Scientist: This site on a pre-peptidase C-terminal domain-containing protein from Cyanophyceae mixes oily helical surfaces with charged and polar groups. How can a nanobody cover the first while satisfying the second?

The target is: MTRMMLPLRALGVMGAIATLAGSACFSSAALAQTPILEREGSLRSLQGEHVYNGTAGQRVAISLTSTEFDGALTLLSPNGTELATNEDYARSQNPTIIITLPSTGAYKILARSSYGQAGSYTVNVRPATAYDEAYARGVNLVQSGNFLGAIDAFREATQADPNQPVAYLDMADALYTEATRLRPEEARNIVANYNRAADLYAQQGNTEMAQMLREQASYLEQSAAGGL

The starting nanobody is: EVQLVESGGGVVQPGGSLRLSCAASGFSLRYLSMYWYRQAAGIERELIASILPGGTTNYVDSVKGRFTISRDNSENTMYLQMNSLRAEDTGLYYCAARFGFRSNPRPEEDFLYWGQGTLVTVSS

Structure prediction before any mutation:
């Protein structure tokens, strides 16, 4: 399996981590929320199960991280109903569920390997940020075919956190998909967002994504200019 | 460098089955939209199936129910299972990839990474 650079784990800290004093390598995600829950596990069977006691109306981000396998998450309500499942989030192998909890009670977080691989993992629950909610809304709108709404949601995500490359990428994709006929102004907007995403990916050390996005942007720019 | 390599083409009788593979190197397929195109002699390349990063698939009417597109991200490989093959399925089959959510990209307008093609011959 080819691995993309994994997103930095959200460091759920109480504002006392010494890394704030000495590191130039912070990401916005690394300075995010203190986790509500963090559990380590090891998959030797089909899935790991973790209980999270949640409150109705709570807005949470639930994530699974592993360097050893491609993960999948399922969230079950207190009555056993499947509320959400995710295998890929933000163009990464670390699944994430962003959700407002519908009820108070004991939720089950099921950690799975997408392809039956074994390995260690961490499950994290943290408060959802404004970025998380906007980005997840954009993703859901794309899935339902509402690209105009998705563009607005991804724009909101870039305003909430301008350092997240995937929001610019997904906004550019939604803009491109919505355009039935590509006018030069639309092409320039799409190209700008692809290149912004590429710049951010390069800054994060993901040179593969950066190069691919620049190639796609350059092709589009040339196409829209009529082959200058 | 991003490369796509198809395999699995061959000669098969009508009603038979083949499974095509598209192995990628230089990038991860899990983050891309992937496509199968076919080109019969003297005809423009036509899209036959697509799979988006979230797993949504699309098929043209002529292959629905007979062909299944799939992806194994752990092997960085896309597949096309072709069943109930017909003479009109004969052609050169290309895999392609891009960023974006388009289920039906146009090669003249959309950037695509292309494989070299694999030949499928359905002969009576």

Colleague: All structures and outcomes here are computed predictions, not measurements. Each trial makes swaps in the template, the best binder so far, and is compared with it. Numbering is sequential along each chain, without an antibody scheme.

Scientist: What comes of Tyr31 to Lys in CDR1, with Arg102 to Lys and Tyr113 to Phe in CDR3?

Colleague: Predicted binding is far weaker, with no reliable pose. In the template, Tyr31 lies against target Arg91 and Ser92 and hydrogen-bonds to the Gln93 backbone. Arg102 bonds to the backbone of target Tyr176, and Tyr113 to target Glu215. Each swap could cost a hydrogen bond.

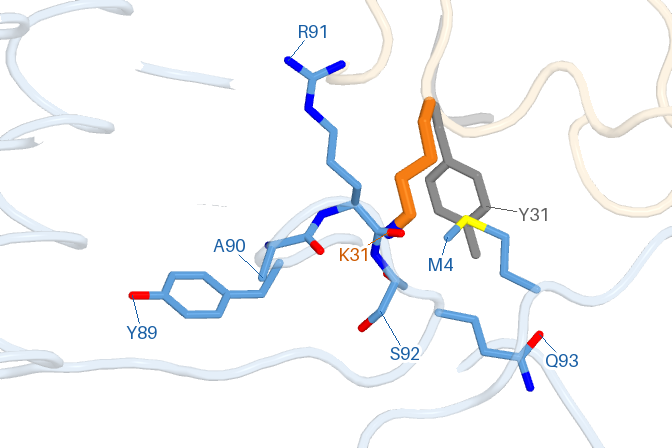
Tyr31 to Lys, overlaid on the earlier pose, with the old side chain gray, the new orange, and target residues including Arg91, Ser92 and Gln93 blue. These views use one predicted model apiece and draw its polar contacts as dashes; some don't hold up in repeat predictions, and the text doesn't count them.

Scientist: And Arg30 to Lys and Leu32 to Phe in CDR1, with Glu108 to Arg in CDR3?

Colleague: Predicted affinity is lower, and the placement is uncertain. Arg30 forms salt bridges with target Asp70 and Asp88, which lysine may span less well. Leu32 rests on target Met212, while Glu108 only grazes target Tyr219. No swap can be singled out.

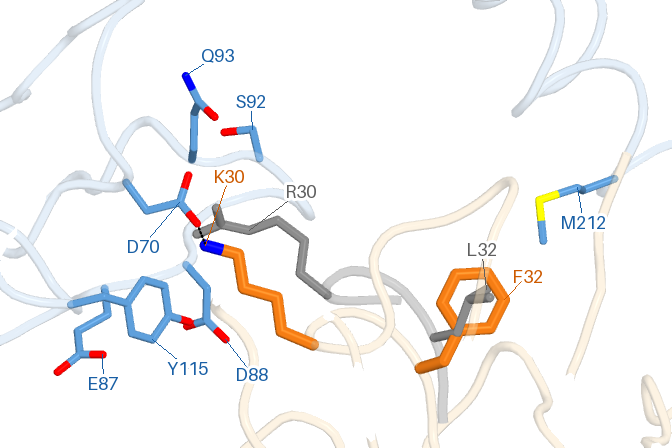
Arg30 to Lys and Leu32 to Phe, with target Asp70, Asp88 and Met212.

Scientist: What about Phe99 to Tyr and Arg102 to Tyr, both in CDR3?

Colleague: The pair is predicted to bind much worse, without a dependable pose. Phe99 sits among target Met209, Met212, Leu213 and Gln216. Burying a hydroxyl in that largely nonpolar patch may be costly, as may losing Arg102's hydrogen bond.

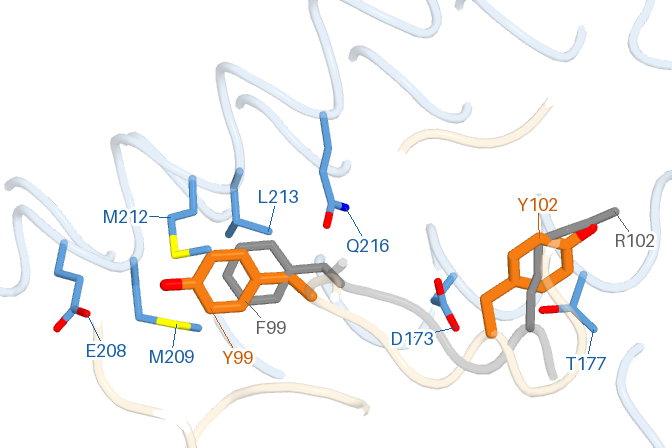
Phe99 to Tyr and Arg102 to Tyr, with target Thr177, Met209 and Met212.

Scientist: Arg30 to His, Phe99 to Ser and Phe111 to Trp?

Colleague: These are predicted to be strongly deleterious. The new contacts are unresolved, but Arg30's salt bridges and Phe99's packing are probably lost. Phe111, in CDR3, only brushes target Tyr219 beforehand.

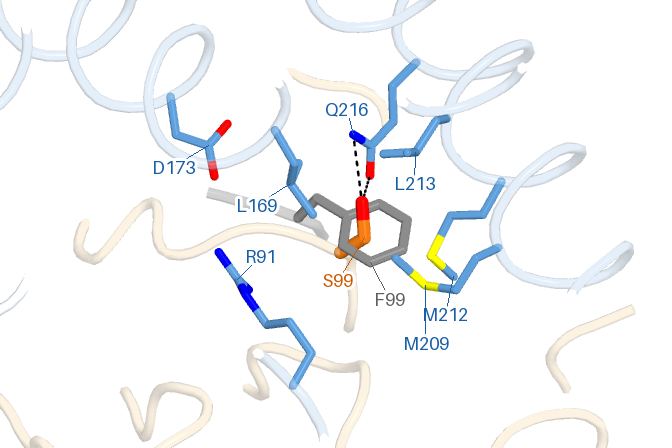
Phe99 to Ser, with target Met209, Met212 and Leu213.

Scientist: What does Gly100 to Glu do alone?

Colleague: Predicted affinity is far lower, and no trustworthy pose emerges. This CDR3 glycine bonds through its backbone to target Asp173. Glutamate plausibly brings both crowding and charge repulsion.

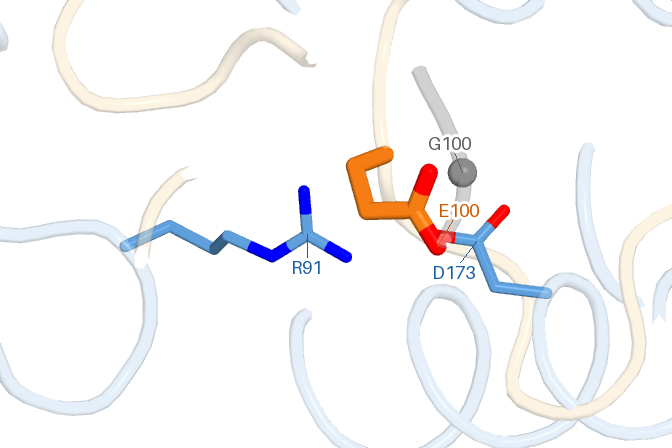
Gly100 to Glu, overlaid on the earlier pose, with target Arg91 and Asp173.

Scientist: How about Phe27 to Leu and Arg30 to Asn in CDR1, with Phe101 to Met in CDR3?

Colleague: The set is predicted to be about neutral, so the template stays. The pose shifts. Leu27 keeps target Met212 but loses a backbone bond to Glu208, and Asn30 trades the salt bridges for a bond to target Arg91's backbone. Where Phe101 hardly reaches target Thr177, Met101 bonds to it through its backbone and contacts target Val142, Phe147, Asp170 and Asp173. Gains and losses may cancel.

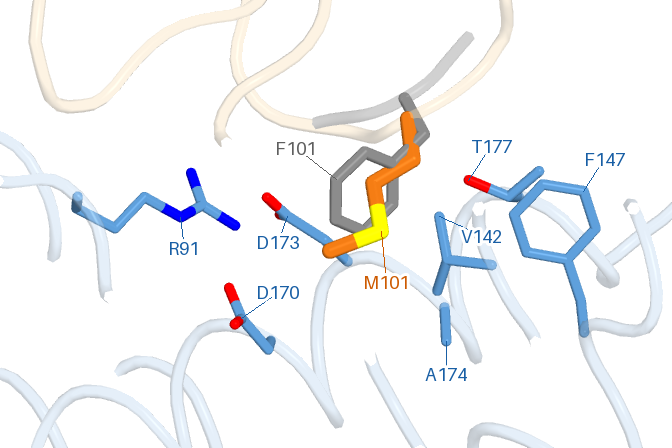
Phe101 to Met, with target Val142, Phe147 and Thr177.

Scientist: Leu32 to Glu, Phe99 to Lys and Phe101 to Arg?

Colleague: Much weaker binding is predicted, with no settled placement. All three replace hydrophobic side chains with charges, which probably suits the surface around target Met212 poorly.

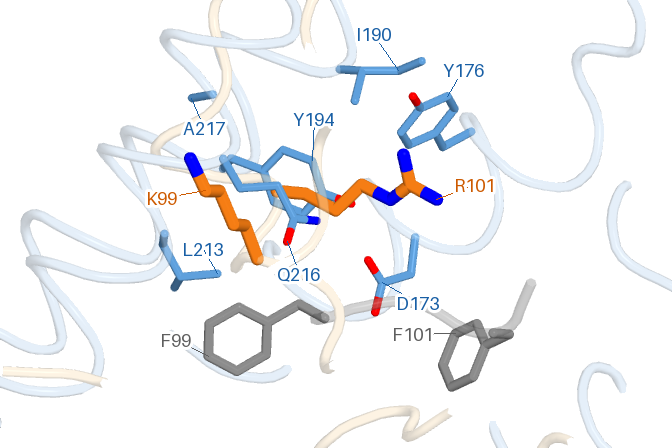
Phe99 to Lys and Phe101 to Arg, overlaid on the earlier pose, with target Asp173, Tyr176 and Leu213.

Scientist: And Gly100 to Lys?

Colleague: It is predicted to bind far worse, again without a reliable pose. Both charges fail beside target Asp173, suggesting that glycine's small size or backbone flexibility is what matters.

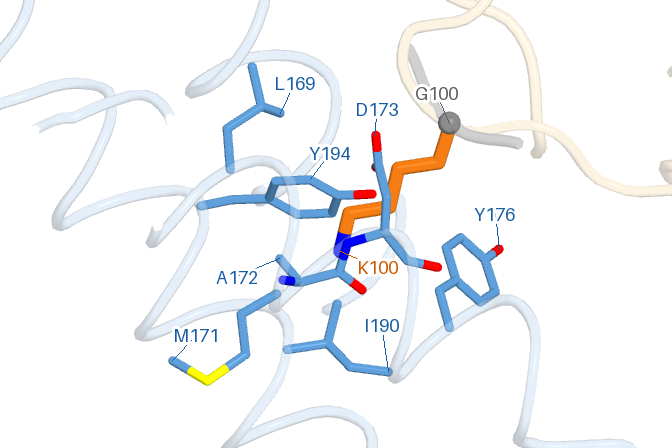
Gly100 to Lys, overlaid on the earlier pose, with target Asp173, Tyr176 and Tyr194.

Scientist: What follows from Leu32 to Asn, Phe99 to Asn and Phe101 to Arg?

Colleague: Predicted affinity is much lower, and the pose is doubtful. Even neutral polar groups may be poor substitutes for Leu32 and Phe99 against target Met212, though Arg101 could also be responsible.

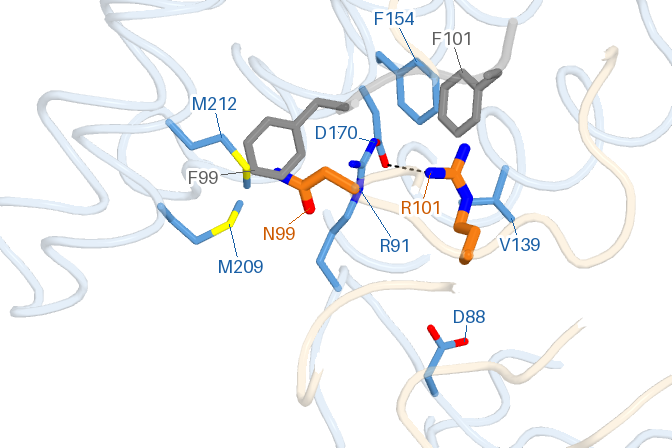
Phe99 to Asn and Phe101 to Arg, with target Asp170, Met209 and Met212.

Scientist: Tyr31 to Leu with Phe101 to Met?

Colleague: Predicted binding is stronger, and this becomes the template. Leu31 gives up target Ser92 and Gln93, keeps Arg91 and adds Met209. Met101 again reaches target Val142 and Phe147, this time with binder Phe27 and Arg30 retained. The added nonpolar packing from either swap may explain the gain.

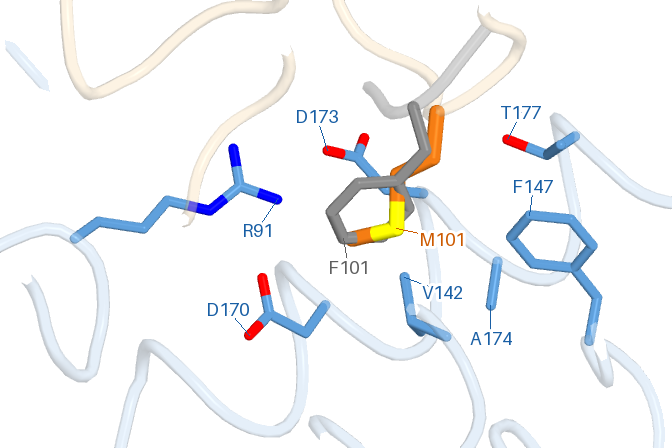
Phe101 to Met, with target Val142, Phe147, Asp170 and Asp173.

Scientist: What about Glu108 to Pro?

Colleague: That is predicted to be strongly deleterious. Glu108 has no stable target contact, proline just skims target Tyr219, and binder Arg71 loses a backbone bond to target Tyr115. These contacts hardly explain so large a drop; proline may distort CDR3.

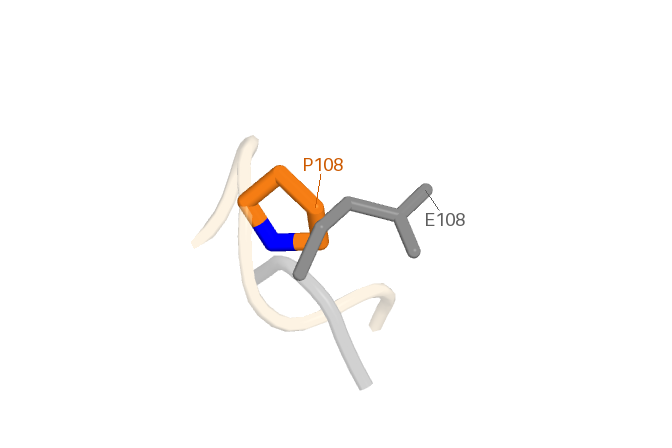
Glu108 to Pro, with no target residue near enough to draw.

Scientist: Leu31 to Tyr, with Met101 to Tyr and Asn104 to Asp in CDR3?

Colleague: Predicted affinity is higher, and all three enter the template. Tyr101 keeps the packing on target Val142 and Phe147 and adds hydrogen bonds to target Arg91 and Asp170, so a ring with a polar tip seems to suit this mixed pocket. The restored Tyr31 adds target Tyr201 and a bond to Asn206. Position 104 makes no lasting contact either way, and no swap's share is isolated.

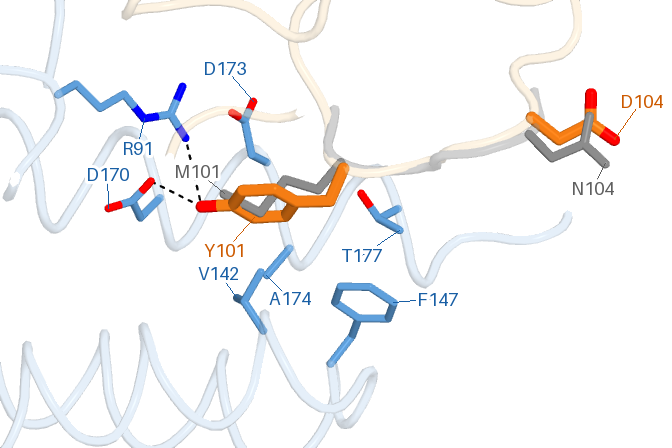
Met101 to Tyr and Asn104 to Asp, with target Arg91, Phe147 and Asp170.

Scientist: And Gly26 to Asn in CDR1, with Tyr31 to Lys and Gly100 to Phe?

Colleague: The variant is predicted to bind far worse and cannot be placed reliably. Gly26 only skirts target Glu208 and Met212. Likelier causes are losing Tyr31's ring and adding bulk beside target Asp173.

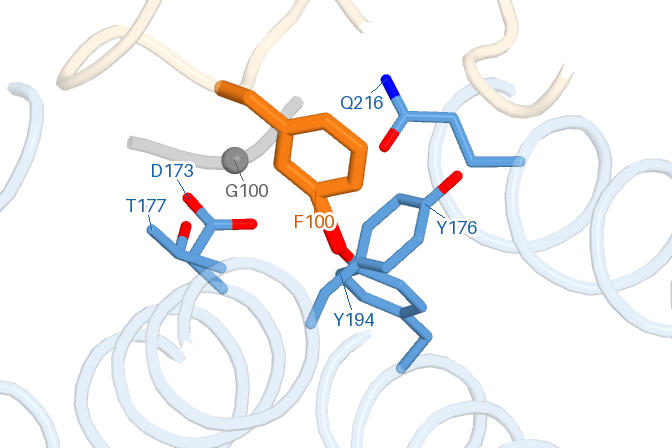
Gly100 to Phe, with target Asp173, Tyr176 and Thr177.

Scientist: What does Phe99 to Leu do?

Colleague: Predicted binding is weaker. Leucine keeps target Met209, Met212 and Leu213 but misses Leu169 and Tyr194, which Phe99 reaches in this template. The pose shifts, and binder Arg30 and Tyr31 each lose a contact with target Arg91. Size and shape apparently matter alongside hydrophobicity.

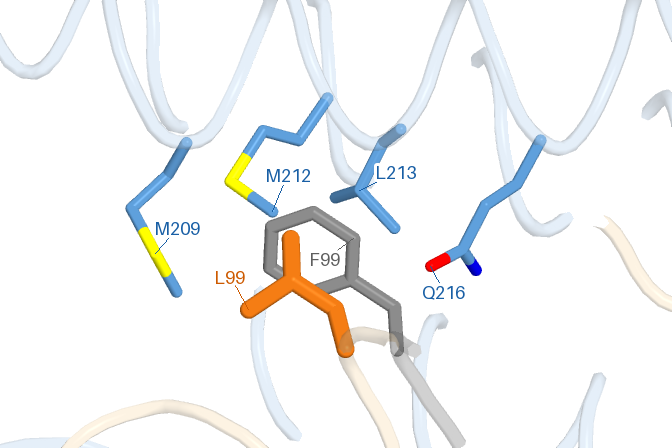
Phe99 to Leu, with the old binder overlaid on the new pose, beside target Met209, Met212, Leu213 and Gln216.

Scientist: How about Gly54 to Tyr in CDR2?

Colleague: This swap is predicted to be beneficial and is kept. Glycine has no steady partner, whereas Tyr54 lies against target Arg91, Val139, Gln143 and Asp170. It hydrogen-bonds to target Tyr135 and Asp170 and, through its backbone, to Gln143. It seems to fill unused space while satisfying polar groups.

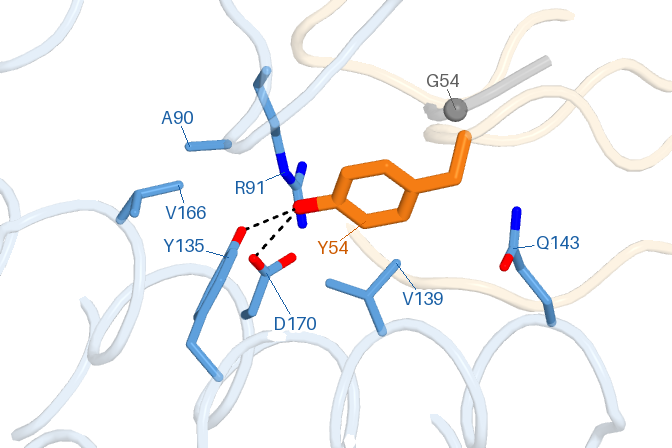
Gly54 to Tyr, with target Arg91, Tyr135, Gln143 and Asp170.

Scientist: Which design is best overall?

Colleague: The one carrying Gly54 to Tyr, Phe101 to Tyr and Asn104 to Asp. It is predicted to bind far better than the start, with a confidently modelled interface.

Its sequence is: EVQLVESGGGVVQPGGSLRLSCAASGFSLRYLSMYWYRQAAGIERELIASILPYGTTNYVDSVKGRFTISRDNSENTMYLQMNSLRAEDTGLYYCAARFGYRSDPRPEEDFLYWGQGTLVTVSS

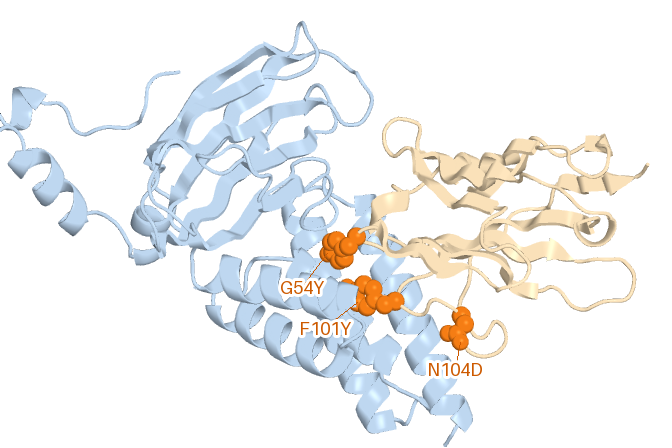
The whole complex, with the target pale blue, the binder pale orange, and side chains that differ from the start as orange spheres.

Scientist: So what does this target want from a binder?

Colleague: The predictions favor Phe99 in the hydrophobic patch around target Met209, Met212 and Leu213, with binder Phe27, Leu32 and Tyr113 also covering Met212. They favor Gly100 beside target Asp173, and tyrosines at 54 and 101 that combine packing with hydrogen bonds to target Asp170. Arg30 pairs with target Asp70 and Asp88, and Tyr31 covers target Arg91, though neither is tested alone. They disfavor a smaller side chain at binder position 99, large ones at 100 and proline at 108. Combined swaps also argue against polar groups at 32 and 99, and against lysine at 31.